Side-chain swaps in a minibinder against a Tissierellia zinc ribbon family protein

A phenylalanine on a strand of the target, a zinc ribbon family protein from Tissierellia, lay against the third helix of a 90-residue minibinder in the starting model. All structures here were computed, and each outcome reflects a prediction about the interface, not a measured affinity.

Target sequence: MSFFNIYVERENMDFYQPILCSFCGKYGRYEAYIEYHVLRFFCIPLFIVKKKFFAVSTCCNNVYLIKNREKGFMIKRKQGHNVFLLEKDLELLTENDCHGTEAAL

Starting binder: NNKKEKKLIKKLKKIKKKLKKLKKKKGSSKKIRKELDKILKEFLKVANAAEEAFKKNKKSKYIPEIIQLLIEIIEDMQRLYEELDRQEAQ

The two are predicted to dock like this:
């Protein structure tokens, strides 16, 4: 394995939004996460290459990409009380789509 | 002789030119990020090739120049990625 590599870390952003899920029809909530892609030299992190924001619905465990990056950054900065995630802000990911998001590097 | 090291320097200088051109480019942050990701992939290949060359020729006179180019490219890429994140956060 090379000395330079991309490392992926995930962090819960402590954001919870009650929903009536349009996918399964049950009540639940969105839980938001940030995923960091970090360039490393050995074990030394150099800089963040990419930040991805995700919402997971608790009712059906669907994973959504938060396309509205401004809202993602607001949530990360603990300004989530001013954020309401709309369906247009989200892109539903399948198991294959989650794997495909790594290919963006 | 130092054929591999000279080739690596040429590749690193080319990457640095691509980053300089990208710094001046106007357009959507998504398009610029896609190009920067391509440059990062190229950098990773060249940087790891440089390490393999150093293992084989630890006394090459080109090592300081290669290291300096690697550092400069890392700093340029870091600044570009940070600027893209700032633009997307607004």
């Amino acid at each position: 394995m090379s000395f330079f590599n991309i490392y992926v870390e995930r962090e819960n952003m402590d954001f919870y939004q009650p929903i009536l899920c349009s996918f399964c029809g049950k009540y639940g909530r969105y839980e938001a996460y940030i995923e960091y892609h970090v360039l490393r030299f050995f074990c030394i992190p150099l800089f963040i290459v990419k930040k991805k924001f995700f919402a997971v619905s608790t009712c059906c465990n669907n994973v959504y990409l938060i396309k509205n990056r401004e809202k993602g950054f607001m949530i990360k900065r603990k300004q989530g009380h001013n954020v309401f995630l709309l369906e247009k802000d989200l892109e539903l990911l399948t198991e294959n789509d989650c794997h495909g998001t790594e290919a963006a590097l | 002789n130092n054929k591999k090291e000279k080739k690596l320097i040429k590749k690193l200088k080319k990457i640095k030119k691509k980053l300089k051109k990208l710094k001046k480019k106007k357009g959507s942050s998504k398009k610029i990020r896609k190009e920067l990701d391509k440059i990062l992939k190229e950098f990773l290949k060249v940087a790891n090739a440089a390490e393999e060359a150093f293992k084989k020729n630890k006394k090459s006179k080109y090592i300081p120049e290669i290291i300096q180019l690697l550092i400069e490219i890392i700093e340029d890429m870091q600044r570009l990625y940070e600027e893209l994140d700032r633009q997307e956060a607004q």

Each variant was made from the best design so far, called the incumbent, and compared with it. All swaps were in the binder.

A47→S changed a helix 2 alanine that rested against target F4. The variant outperformed the starting design in silico and became the incumbent. Serine still met F4, while binder R33 moved away from the like charge of target R69, and binder I74 and M77 eased off target F47. Reduced repulsion may have helped, though the serine's own contacts did not explain the gain.

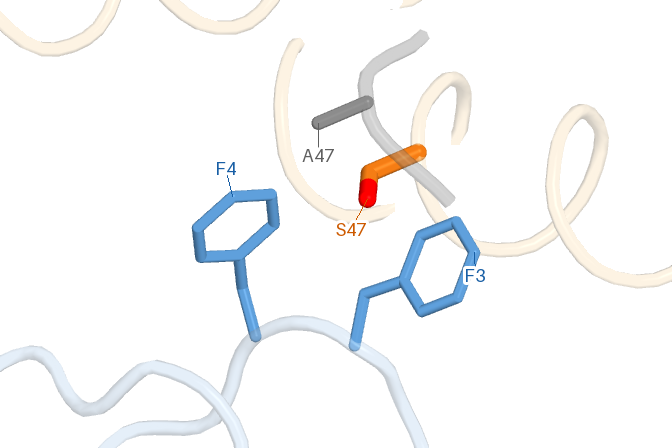
A47→S beside target F3 and F4, with the old side chain gray, the new one orange and target residues blue. The close-ups each come from a single predicted structure, whose polar contacts are dashed; a bond that most other predictions lack is treated as absent in the text.

M77→E replaced a helix 3 methionine that now only grazed target F47. The modelled interaction got weaker, and the swap was dropped. Glutamate also grazed F47; binder L70 reached target F3, but binder I74 lost target L46. The likely cost was an unpaired charge beside a hydrophobic surface.

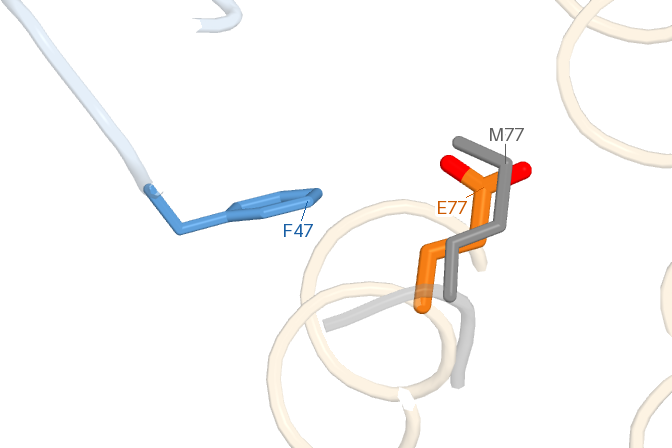
M77→E beside target F47.

I74→V and Q78→K came together in helix 3, where isoleucine had touched target F4 and L46, and glutamine target F47. The pair outperformed the incumbent in silico and was carried forward. Valine sat against F4 and F47, lysine stayed on F47, and F4 gained binder L70 while losing binder S47. The smaller valine may have let the rings settle differently, and lysine's long hydrocarbon stem can lie along a ring, but neither swap could be credited alone.

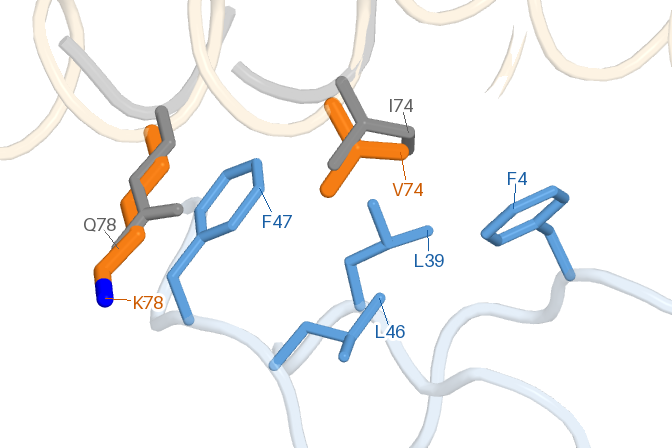
I74→V and Q78→K with target F4, L39, L46 and F47.

E88→L replaced a helix 3 glutamate that lay against target R69 and F73 and formed a salt bridge with the arginine. This variant underperformed in silico and was set aside. Leucine kept only the F73 contact, suggesting that hydrophobic contact could not substitute for the charge pair.

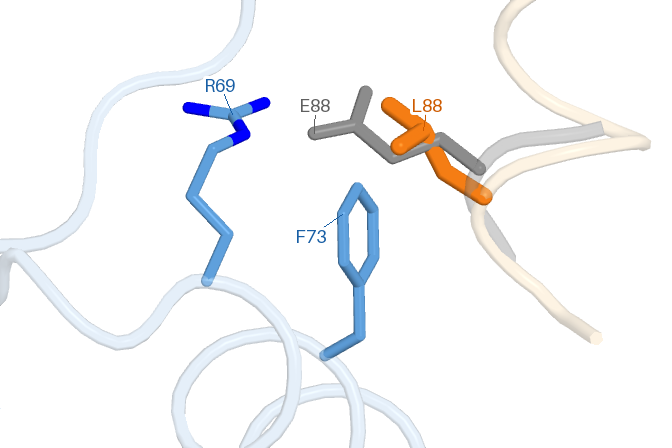
E88→L with target R69 and F73.

D37→Q and E51→P both altered helix 2. The aspartate had paired with target K50, while the glutamate had touched target S2 and F3 and hydrogen-bonded to the F3 backbone. The modelled interaction held about level, so the incumbent stayed. Glutamine bonded to the backbone of target V49 as binder R33 let go of it, and proline kept contact with F3. New contacts from binder S47, A50 and L70 around target F3 and F4 may have offset the losses.

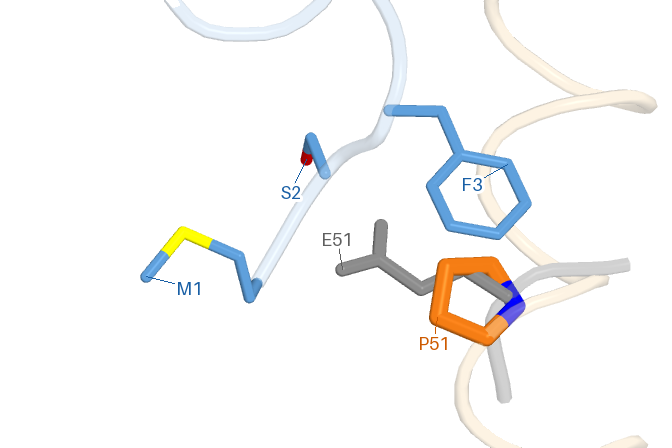
E51→P with target M1, S2 and F3.

Y81→H and E88→D changed a helix 3 tyrosine lying on target F47 and V49, and the glutamate on target R69 and F73. Together they weakened the modelled interaction, and neither was kept. Histidine retained the tyrosine's partners, but aspartate had no lasting contact, and binder R33 lost its bond to V49. Aspartate was probably too short to reach R69, although the histidine may also have contributed.

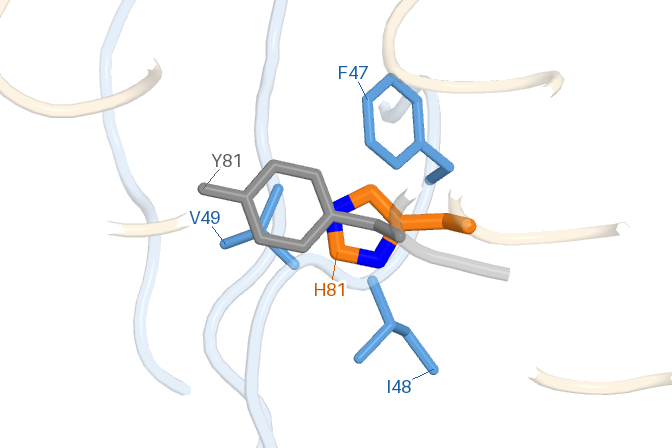
Y81→H with target F47, I48 and V49.

N48→Y enlarged a helix 2 asparagine that brushed target S2 and F4. The variant roughly matched the incumbent in silico and was not adopted. Tyrosine only skimmed target M1 and S2, apparently finding no surface to settle on.

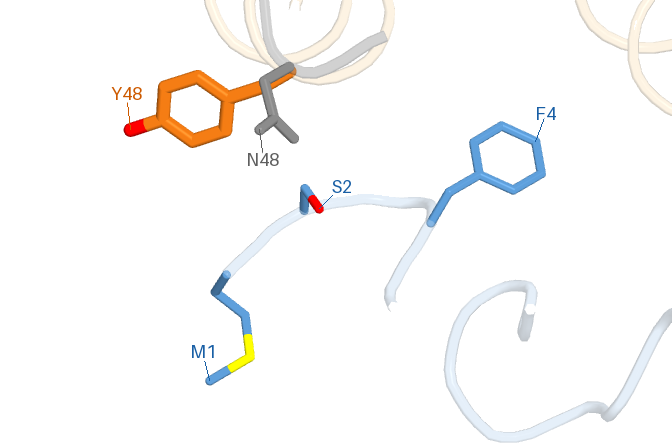
N48→Y with target M1, S2 and F4.

Y81→V and A89→D replaced the tyrosine on target F47 and V49 and a helix 3 alanine just within reach of target R77. Little changed in the predicted outcome, and the incumbent stood. Valine kept the tyrosine's partners, while aspartate met target F73 and formed a salt bridge with R77. Binder R33, however, lost its bond to V49 and approached the like charge of target R69, so gains and losses may have cancelled.

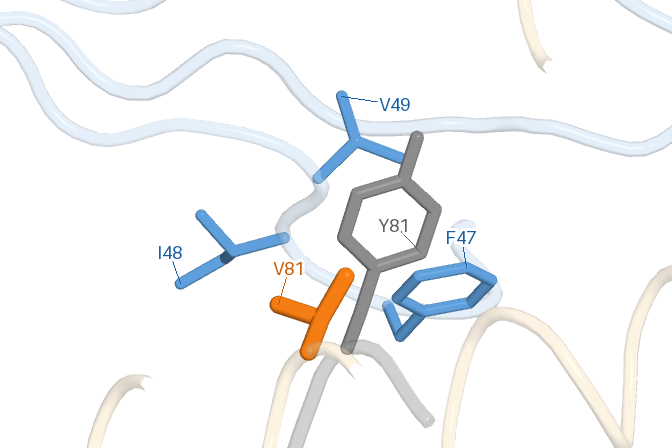
Y81→V with target F47, I48 and V49.

A89→E changed that same alanine, with its faint contact to target R77, on its own. The modelled interaction got stronger, making this variant the incumbent. Glutamate lay against target F73 and formed a salt bridge with target K51. The added charge pair probably helped, with glutamate's length reaching a lysine that aspartate had not.

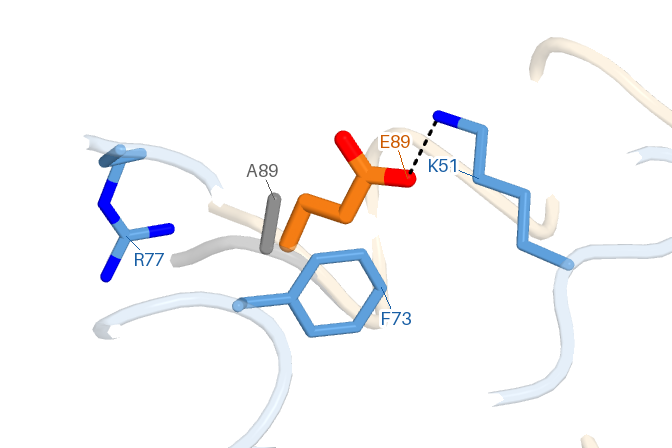
A89→E with target K51, F73 and R77.

L70→M exchanged a helix 3 leucine that touched target F4. The result was a near tie in silico, and leucine stayed. Methionine spanned target F3 and F4, but the cost of ordering a more flexible chain may have absorbed any benefit.

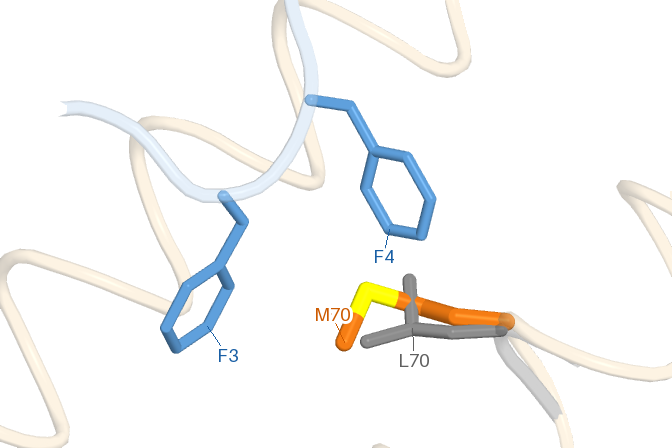
L70→M with target F3 and F4.

E51→Y replaced the glutamate that touched target S2 and F3 and bonded to the F3 backbone. The modelled interaction was about as strong as before, and the swap was not kept. Tyrosine spread across target M1, S2, F3 and F42, perhaps trading the hydrogen bond for broader contact of similar worth.

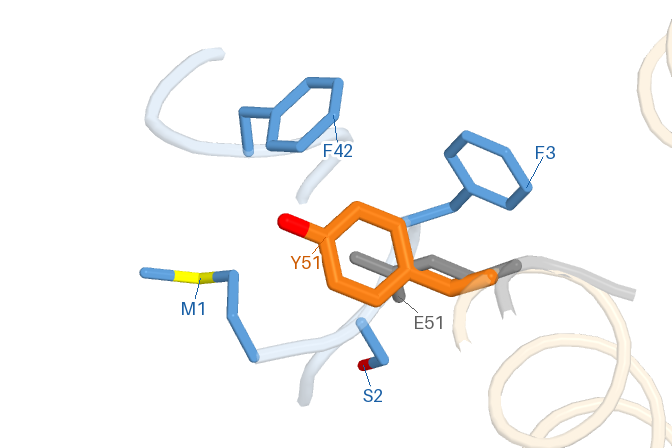
E51→Y with target M1, S2, F3 and F42.

I67→F in helix 3 and Q90→N at the binder's tip changed residues that had no consistent contact with the target. The pair performed much like the incumbent in silico and went no further. Phenylalanine reached target F3 and F41, while asparagine remained free. The contacts did not explain why the added ring brought no gain.

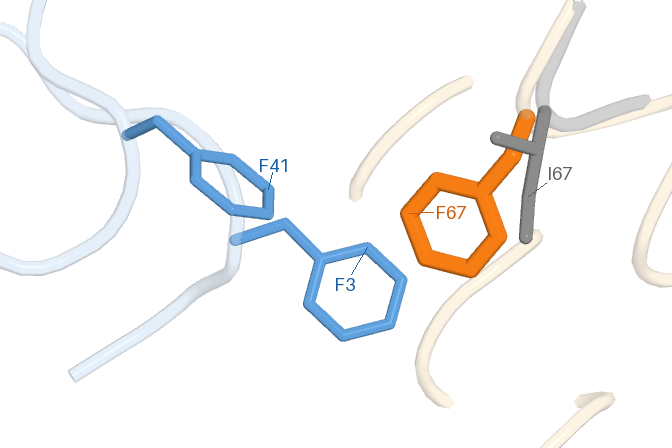
I67→F with target F3 and F41.

V46→T altered a helix 2 valine that did not engage the target. The prediction hardly moved, and valine was retained. Threonine did not engage it either, which probably explained the indifference.

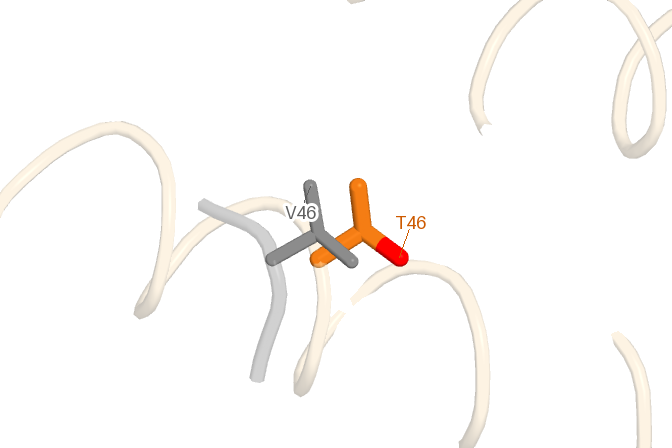
V46→T, with no target residue near enough to draw.

E88→Q removed the charge from the glutamate that touched target F73 and paired with target R69. The variant underperformed in silico and was discarded. Glutamine kept F73 but lost R69, and new contacts between binder K41 and target L105 did not make up the difference. Because glutamine is nearly glutamate's size, this was the clearest sign that the charge mattered.

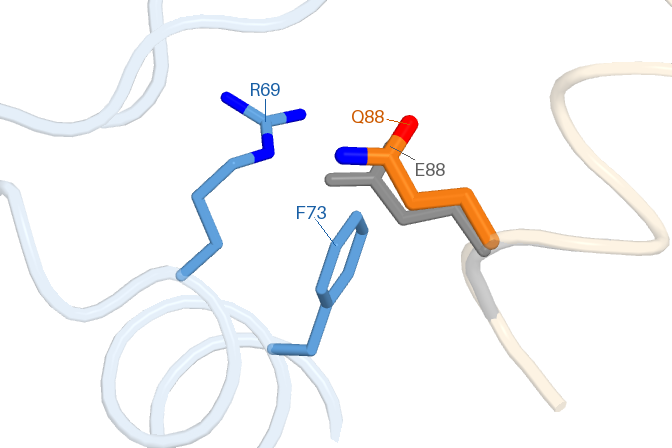
E88→Q with target R69 and F73.

E51→L again replaced the glutamate on target S2 and F3, with its backbone hydrogen bond. The modelled interaction stayed about even, leaving the incumbent in place. Leucine touched target F3 and F4, and binder N48 bonded to both their backbones, but binder F54 lost F3 and binder L70 lost F4. Contacts seemed to have been redistributed without net benefit.

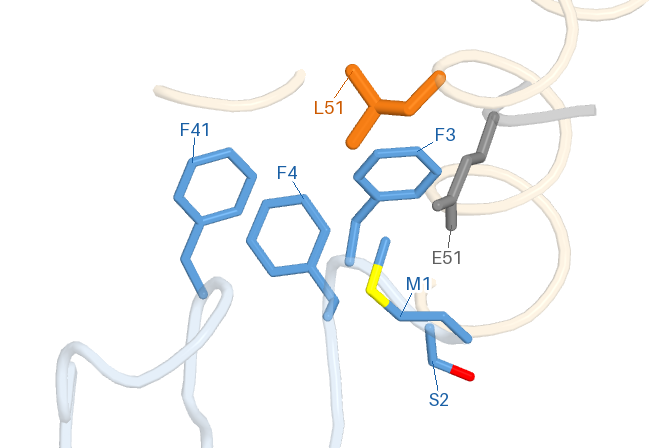
E51→L with target M1, S2, F3, F4 and F41.

N48→Y recurred on the newer incumbent, where the asparagine only grazed target F4. It again made no clear difference in silico and was left out. Tyrosine held no stable contact, suggesting that this position contributed little here.

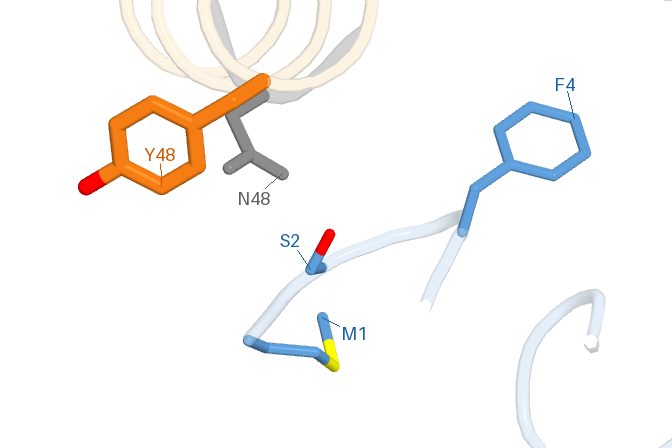
N48→Y near target M1, S2 and F4.

K41→I replaced a helix 2 lysine resting on target A104. The variant drew level in silico and did not displace the incumbent. Isoleucine and binder L40 both touched target L105, the last residue of a tail that may be too mobile to reward such contact.

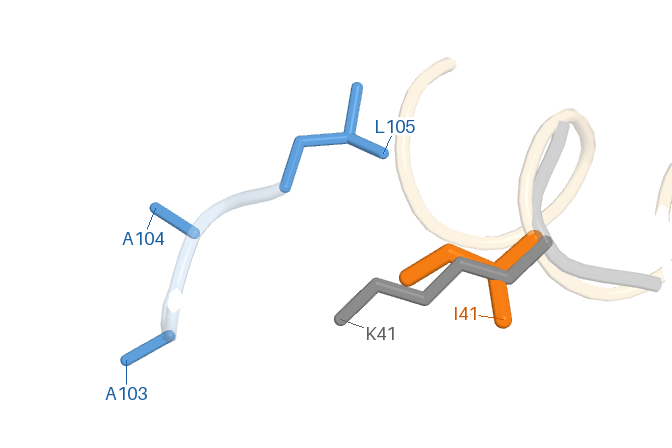
K41→I with target A103, A104 and L105.

F54→I removed a helix 2 ring that lay against target F3. The modelled interaction was essentially unchanged, and the incumbent remained. Isoleucine also met F3, so this contact did not appear to need an aromatic side chain.

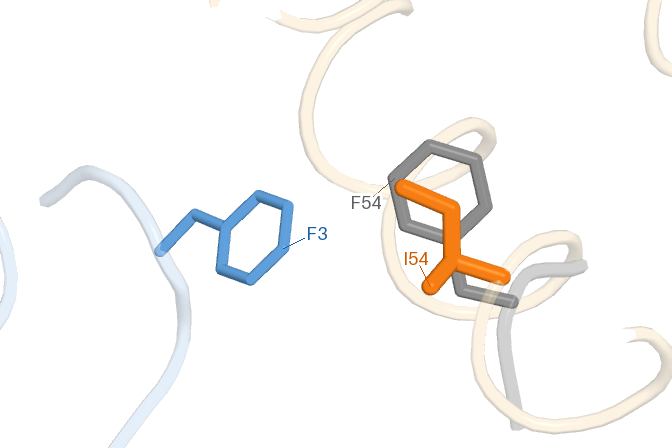
F54→I with target F3.

F54→L and I71→F changed that same partner of target F3 and a helix 3 isoleucine with no regular target contact. This variant was on a par with the incumbent in silico and was not taken up. Leucine kept F3, and the new phenylalanine reached target F4 and F41. This patch may already have had enough hydrophobic cover.

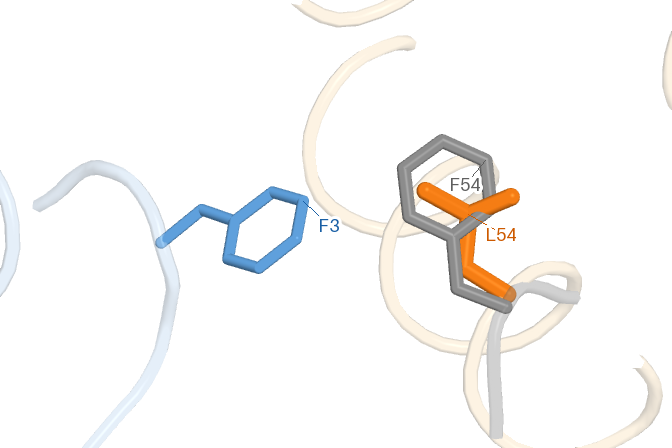
F54→L with target F3.

The best design overall carried A47→S, I74→V, Q78→K and A89→E. It outperformed the starting design in silico by a large margin, and its interface was predicted with confidence.

Final binder: NNKKEKKLIKKLKKIKKKLKKLKKKKGSSKKIRKELDKILKEFLKVSNAAEEAFKKNKKSKYIPEIIQLLIEIVEDMKRLYEELDRQEEQ

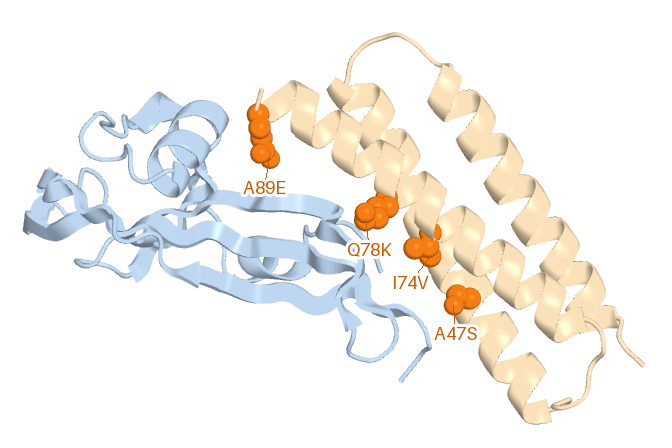
The whole final complex, with the target pale blue, the binder pale orange and side chains that differ from the start as orange spheres.

Against this target, the predictions favored a hydrophobic face on helices 2 and 3, bordered by acidic side chains. Binder F43, L44, L70 and V74 gathered around target F4, while binder V74, M77, K78 and Y81 covered target F47, and binder L40 and Y81 met target V49. Valine at 74 and lysine at 78 were favored as a pair, and serine was preferred to alanine at 47 for reasons that remained unclear. Binder R33 bonded to the V49 backbone and binder D37 paired with target K50, though neither was changed alone.

The clearest predicted preference was for glutamate at binder positions 88 and 89, long enough to reach target R69 and K51 respectively while lying against target F73. The changes to avoid were a neutral side chain at 88, probably a shorter acid there too, and an acid at 77 beside target F47. Binder positions 41, 46, 48, 51, 54 and 70 tolerated the swaps tried, and extra hydrophobic contact around target F3 and F41 or the target's tail brought no predicted gain.